# Designing a minibinder against a SnoaL-like protein

The target is a SnoaL-like protein from Actinomycetes, and the sequence used here may be a single domain of it. The binding site lies mainly on its strands, with contributions from helix and loop residues, and mixes hydrophobic, polar and charged side chains.

Target sequence: MIRRRFLALALVAALTVPAAQAASATGHGPDRATVVRWVEEYLRAWRDKDDLAVGRIFTADAVYQEIPGDDAHTYVGRRSIQEYWRTITAGQTEVTTRYGEPLVQGDRAAVELWITLRANGNWLTFEETNVLYFARDGRVRRNVEYWIMRPGRFDPPARWGTRG

Starting design, an 80-residue minibinder: RAELFRILSLDLSDPEGREIQERILELYAELNELLRAAPRASGEERREIERQMVRVAAEMREVKERYERFVERKAREGGR

Predicted structure:
Amino acid sequence: MIRRRFLALALVAALTVPAAQAASATGHGPDRATVVRWVEEYLRAWRDKDDLAVGRIFTADAVYQEIPGDDAHTYVGRRSIQEYWRTITAGQTEVTTRYGEPLVQGDRAAVELWITLRANGNWLTFEETNVLYFARDGRVRRNVEYWIMRPGRFDPPARWGTRG
Amino acid sequence: RAELFRILSLDLSDPEGREIQERILELYAELNELLRAAPRASGEERREIERQMVRVAAEMREVKERYERFVERKAREGGR
């Protein structure tokens, strides 16, 4: 029965780990305004084919996962991300972009994107969500994309993304 | 996505290049129809949608291989 007494005392003294509170207390995550500014620059850079600007909003060692968990579609480092963006935008024209109200928690944000563009005479619509992991300086250190592409030009449904 | 845009950059004056581009876009459109139908399907209809998704995936792989052969052929011919 001695063990039960020690366990009871340990439970009483289990004023135990506030590790999650320590992370919250440091305030590491971006506010919503920071996420919105990041998204608007990302989309402007897309429309303007500005691969260098895309590179500047990522950290030098950022990981860009075009397809989650797929090494062949993962770009590591600012230079690799810039080259990827130069490649995909080269033939795009008439790019329009929309984004939904960001969901922000801790150092992560999720944002819905609706993109229409022309590529070699074909209209394409991309419906995607980006999960963004922010560094303390407001750059993104990891981007994970989930997207589908529909051939054609389509508008988002009414009230999509809840943006005003 | 880079692979899609490489295929979409093929020279349209070449009939094979046009066919490759048309085929990949057709397969994407078909995939989207299947994805739209899947949540509402059950029983045999659901099994048929699943078989068609497997077929579409296989055909997309074939288009990627066809693209690679096309690019290799053009590289050899461009040396004239």
């Amino acid at each position: 029965m001695i063990r039960r007494r020690f366990l009871a005392l340990a439970l009483v003294a289990a004023l135990t780990v506030p590790a999650a509170q320590a992370a919250s207390a440091t305030g590491h995550g971006p506010d919503r305004a920071t996420v919105v500014r990041w998204v608007e620059e990302y989309l402007r850079a897309w429309r303007d084919k500005d691969d260098l600007a895309v590179g500047r909003i990522f950290t030098a060692d950022a990981v860009y996962q075009e397809i989650p968990g797929d090494d062949a579609h993962t770009y590591v480092g600012r230079r690799s991300i810039q080259e990827y963006w130069r490649t995909i935008t080269a033939g795009q024209t008439e790019v329009t972009t929309r984004y939904g109200e960001p969901l922000v928690q801790g150092d992560r944000a999720a944002v819905e994107l609706w993109i229409t563009l022309r590529a070699n005479g074909n209209w394409l619509t991309f419906e995607e969500t980006n999960v963004l992991y922010f560094a303390r300086d407001g750059r993104v250190r990891r981007n994970v994309e989930y997207w589908i592409m529909r051939p054609g030009r389509f508008d988002p449904p009414a009230r999509w993304g809840t943006r005003g | 996505r880079a692979e899609l845009f490489r295929i979409l950059s093929l020279d349209l004056s070449d009939p094979e290049g046009r066919e490759i581009q048309e085929r990949i876009l057709e397969l994407y459109a078909e995939l989207n129809e299947l994805l739209r139908a899947a949540p509402r399907a059950s029983g045999e209809e659901r099994r048929e949608i699943e078989r068609q998704m497997v077929r579409v995936a296989a055909e997309m792989r074939e288009v990627k291989e066809r693209y690679e052969r096309f690019v290799e052929r053009k590289a050899r011919e461009g040396g004239r």

All structures and outcomes here are computed rather than measured, with each change judged from a prediction of the complex. Every candidate is built on and compared with the template, the best design so far.

At the outset, the binder's N-terminus and first helix lie against target residues including E66, Y84, L124 and F126. The following loop meets target N120, and the second helix runs past target M149, R150 and P151.

## 1. R1F

Predicted affinity is much lower with R1F. The binder's terminal arginine forms salt bridges with target E128 and E145, hydrogen-bonds to Y84 and lies against F126 and W147. The candidate has no reliable pose to inspect, but phenylalanine cannot offer the charge pairing, which probably matters more here than added hydrophobic surface.

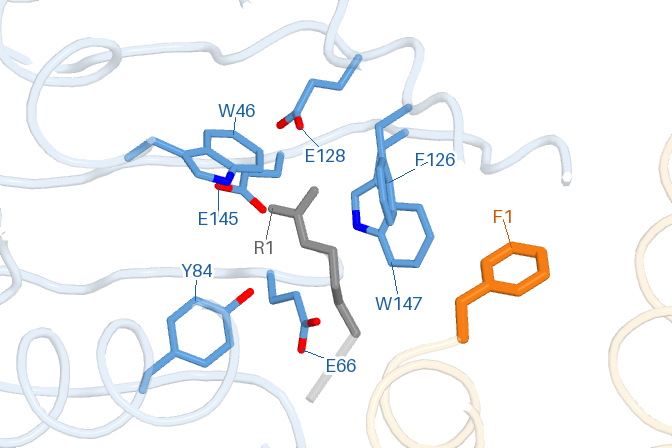
R1F laid onto the template's pose, with the old side chain gray, the new one orange and target residues, including E128, E145 and W147, blue. These views use one predicted model apiece and draw its polar contacts as dashes; the text counts only contacts that most of the models share.

## 2. Y28V

Y28V lowers predicted affinity. In the template, this second-helix tyrosine rests against target M149 and P151. With valine the binder is no longer placed with confidence, perhaps because a short side chain cannot cover the same surface.

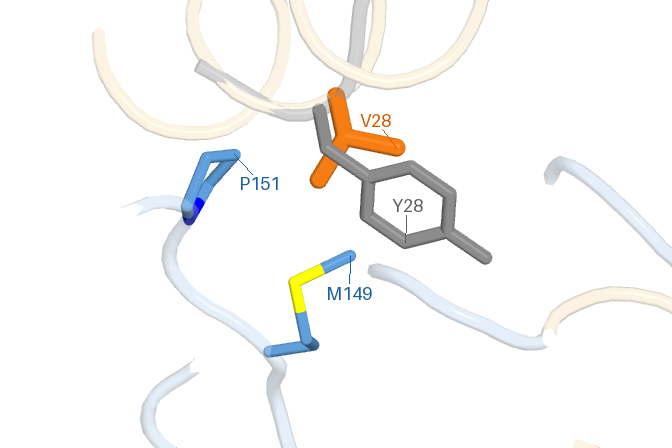
Y28V beside target M149 and P151.

## 3. R6Y

With R6Y, predicted affinity drops. The first-helix arginine only grazes target T87, and the tyrosine variant's placement is uncertain. So marginal a contact does not explain the loss.

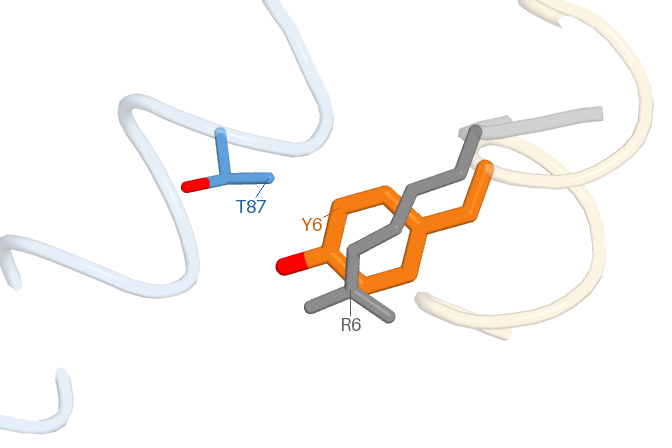
R6Y near target T87.

## 4. L8F

L8F gives lower predicted affinity. Binder L8 sits against target A119 and L124, while its backbone hydrogen-bonds to N120. No dependable pose emerges for phenylalanine, whose rigid ring may fit poorly so close to that backbone contact.

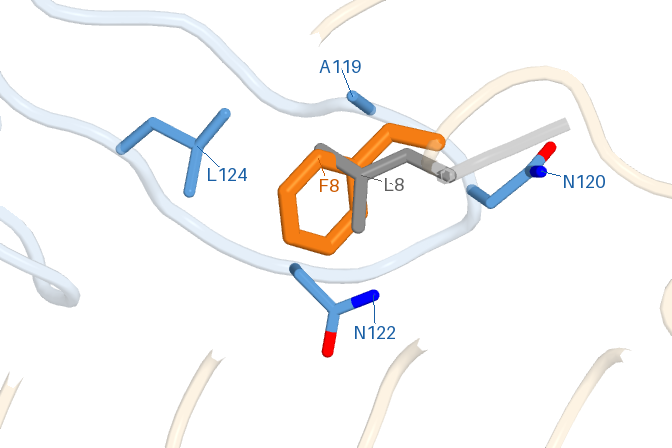
L8F among target A119, N120, N122 and L124.

## 5. L25F and R36A

Together, L25F and R36A lower predicted affinity. Both are in the binder's second helix, where L25 touches target N122 and P151, and R36 lies near the like-charged target R150. Alanine should relieve that repulsion, while phenylalanine could crowd its neighbors. The modelled complex is unreliable, and the two effects cannot be separated.

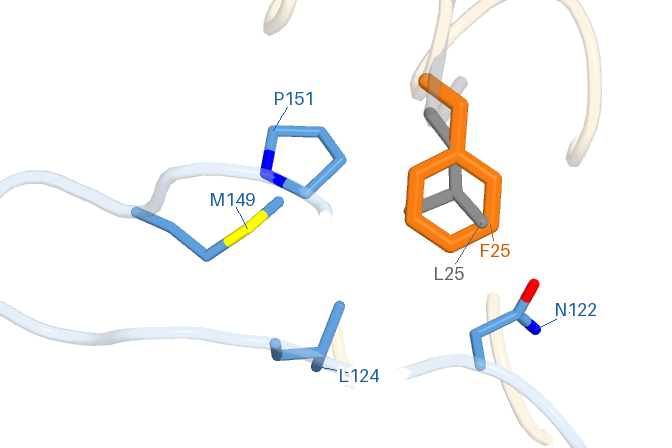
L25F with target N122, L124, M149 and P151.

## 6. L12A and N32M

Predicted affinity also falls for L12A with N32M. The binder's loop residue L12 leans on target N120, while N32 hydrogen-bonds to the backbone of target M149 and touches R150. One change trims a contact surface and the other puts a longer, nonpolar side chain at a polar spot. Either could be responsible, and the candidate's pose is too uncertain to read.

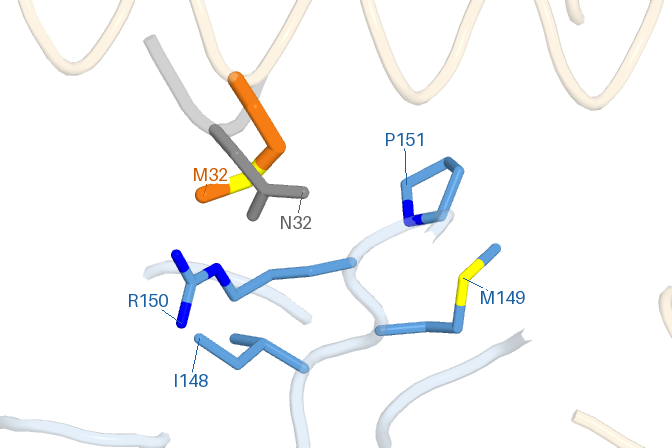
N32M beside target I148, M149, R150 and P151.

## 7. A29I

A29I brings a large drop in predicted affinity. The second-helix alanine just brushes target P151, and the variant finds no convincing position on the target. Isoleucine may be too bulky for the gap, and its β-branched shape is also less suited to a helix.

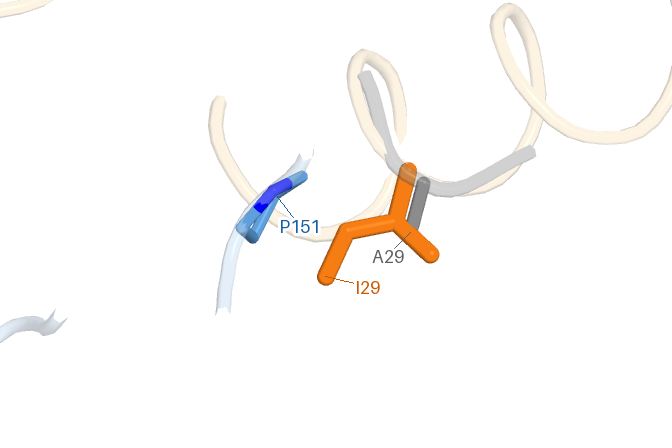
A29I laid onto the template's pose, next to target P151.

## 8. R6K and L8I

Combining R6K and L8I leaves predicted affinity far lower. Lysine preserves the charge near target T87, and isoleucine preserves the hydrophobic character beside target A119 and L124, yet the binding mode becomes uncertain. Branching close to the backbone might disturb the first helix near target N120, though neither change is tested alone.

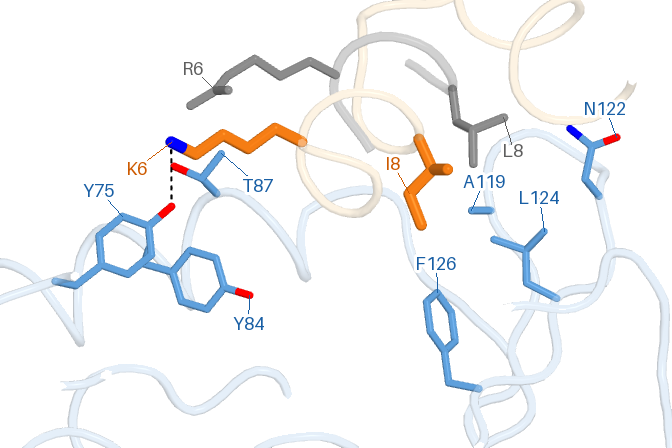
L8I and R6K with target residues including T87, A119 and L124.

## 9. Y28L

Predicted affinity is much lower for Y28L, which yields no trustworthy pose. Leucine, like valine, fails to stand in for the binder's tyrosine against target M149 and P151. This suggests that the broad aromatic side chain matters, as rings often sit well against methionine and proline. The contacts do not show why leucine fares worse than valine.

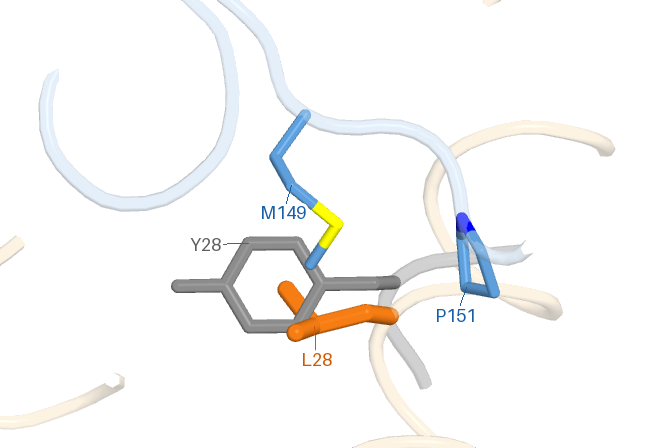
Y28L beside target M149 and P151.

## 10. N32S

N32S raises predicted affinity and becomes the template. Serine keeps the contact with target R150 but gives up asparagine's hydrogen bond to the backbone of target M149. Elsewhere, binder R1 loses its hydrogen bond to target Y84. These losses do not explain the gain, although a smaller side chain may let the second helix settle more comfortably.

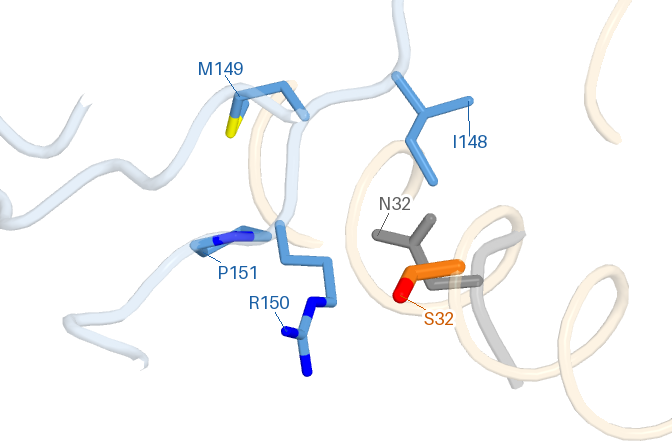
N32S with target I148, M149, R150 and P151.

## 11. A2K and F5Y

The pair A2K and F5Y sharply lowers predicted affinity, leaving the binder's placement in doubt. In the first helix, A2 touches target Y84, and F5 nestles among target I88, Q92, L117, A119, L124 and F126. Burying a hydroxyl in that largely hydrophobic pocket could be costly, as could a charge beside Y84, but the blame cannot be assigned to either.

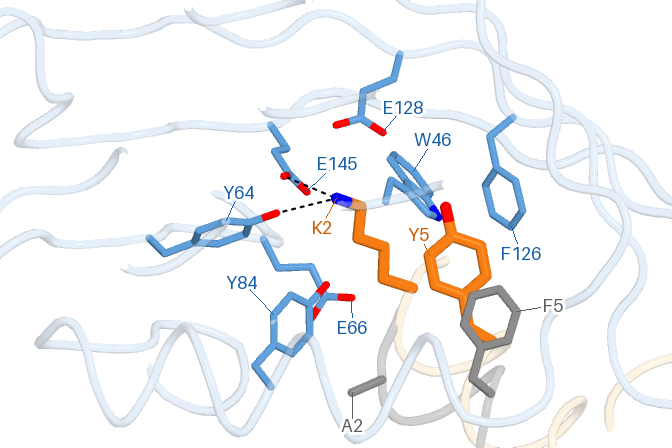
F5Y and A2K with target residues including E66, Y84 and F126.

## 12. R1K

Predicted affinity is higher with R1K, which joins N32S in the template. Lysine retains the salt bridges to target E128 and E145, the backbone hydrogen bond to E66 and the contacts with F126 and W147. Binder Q21 also comes to rest against target N120. With the contacts at position 1 unchanged, the reason is unclear, but lysine's smaller charged tip may fit the acidic pocket better.

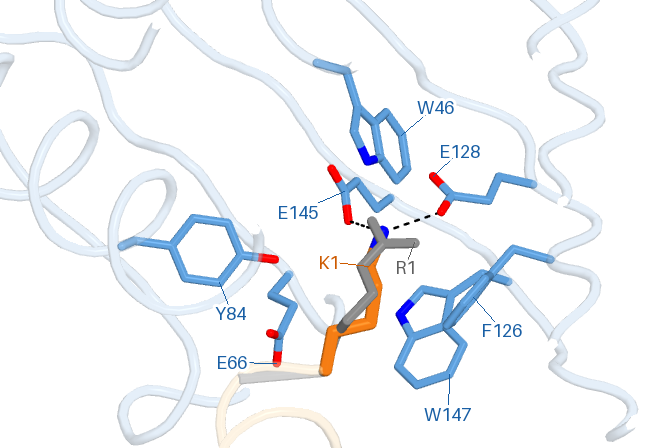
R1K among target E66, F126, E128, E145 and W147.

## 13. K1W

K1W makes predicted affinity much lower. Tryptophan keeps the backbone hydrogen bond to target E66 and adds contacts with target W46 and I88, but the salt bridges to E128 and E145 disappear. Binder Q21 also loses its new close contact with target N120. As with phenylalanine, extra aromatic surface apparently cannot make up for leaving the glutamates without a positive partner.

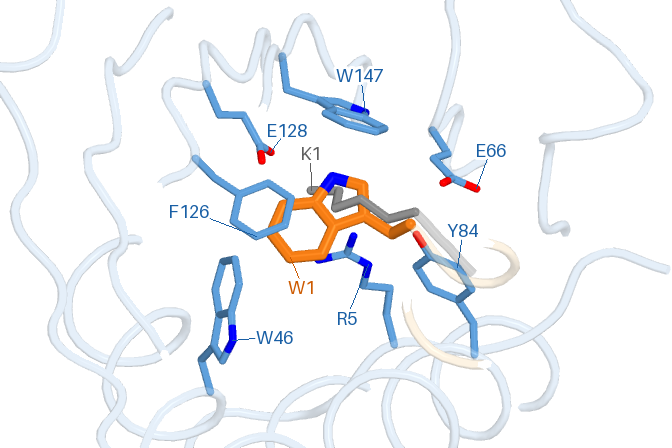
K1W among target W46, E66, F126, E128 and W147.

## 14. L4F

With L4F, predicted affinity falls steeply. The first-helix leucine contacts target F126 and M149, whereas phenylalanine keeps M149 and trades F126 for L124. Further along the binder, L8 leaves target A119, L10 loses its backbone hydrogen bond to target N120, and Q21 no longer rests against N120. The larger ring seems to shift the helix and loosen the loop beyond it.

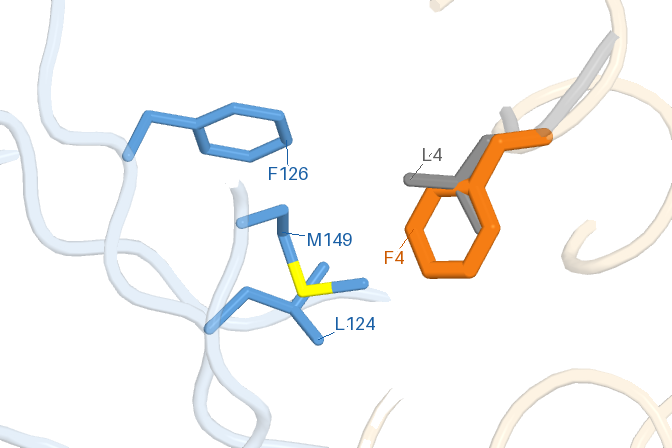
L4F with target L124, F126 and M149.

## 15. A2L and L8M

A2L and L8M together give higher predicted affinity, and both are kept. Binder L2 extends alanine's contact with target Y84 to Y75 and T87, preserving the backbone hydrogen bond to E66. Binder M8 holds on to target A119 and the backbone hydrogen bond to N120, and also reaches N122. Binder E3 newly touches target H73. Leucine plausibly fills spare room, and flexible methionine may adapt where phenylalanine could not, but their separate contributions are unknown.

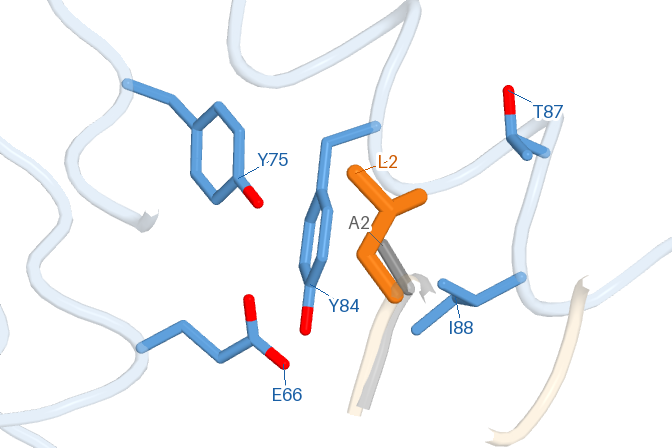
A2L with target E66, Y75, Y84, T87 and I88.

## The final design

The best design is candidate 15, carrying R1K, A2L, L8M and N32S. Its predicted affinity is far higher than the starting design's, and its interface is modelled with confidence.

Final sequence: KLELFRIMSLDLSDPEGREIQERILELYAELSELLRAAPRASGEERREIERQMVRVAAEMREVKERYERFVERKAREGGR

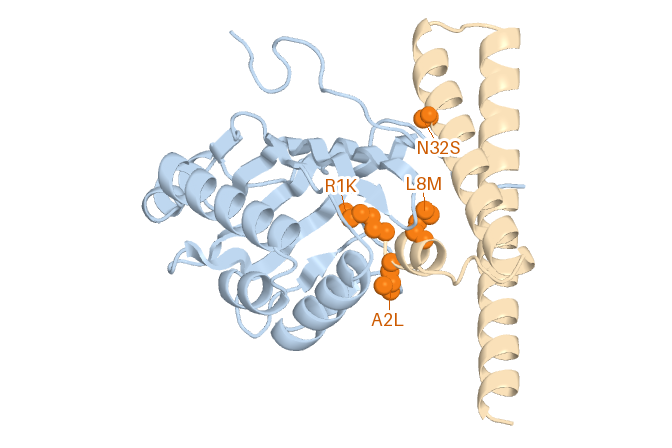
The final complex, with the target pale blue, the binder pale orange and side chains that differ from the start as orange spheres.

## What this target wants from a binder

The predictions favor a positive side chain at binder position 1, lysine over arginine, paired with target E128 and E145. Behind it they favor a hydrophobic helix face: leucine at 2 against target Y75 and Y84, leucine at 4 against F126 and M149, phenylalanine at 5 in the pocket around I88 and L117, and methionine at 8 beside A119. The support for positions 2, 5 and 8 rests partly or wholly on paired changes. Binder residues 8, 10 and 21 hydrogen-bond to target N120 in the final model, an arrangement that appears worth preserving.

On the second helix, the predictions favor tyrosine at 28 over target M149 and P151, with small residues alongside: alanine at 29 and serine at 32. They disfavor aromatic replacements at binder positions 1, 4, 6 and 8, valine or leucine at 28, and isoleucine at 29. Overall, they reward paired charges and a close fit more than added bulk.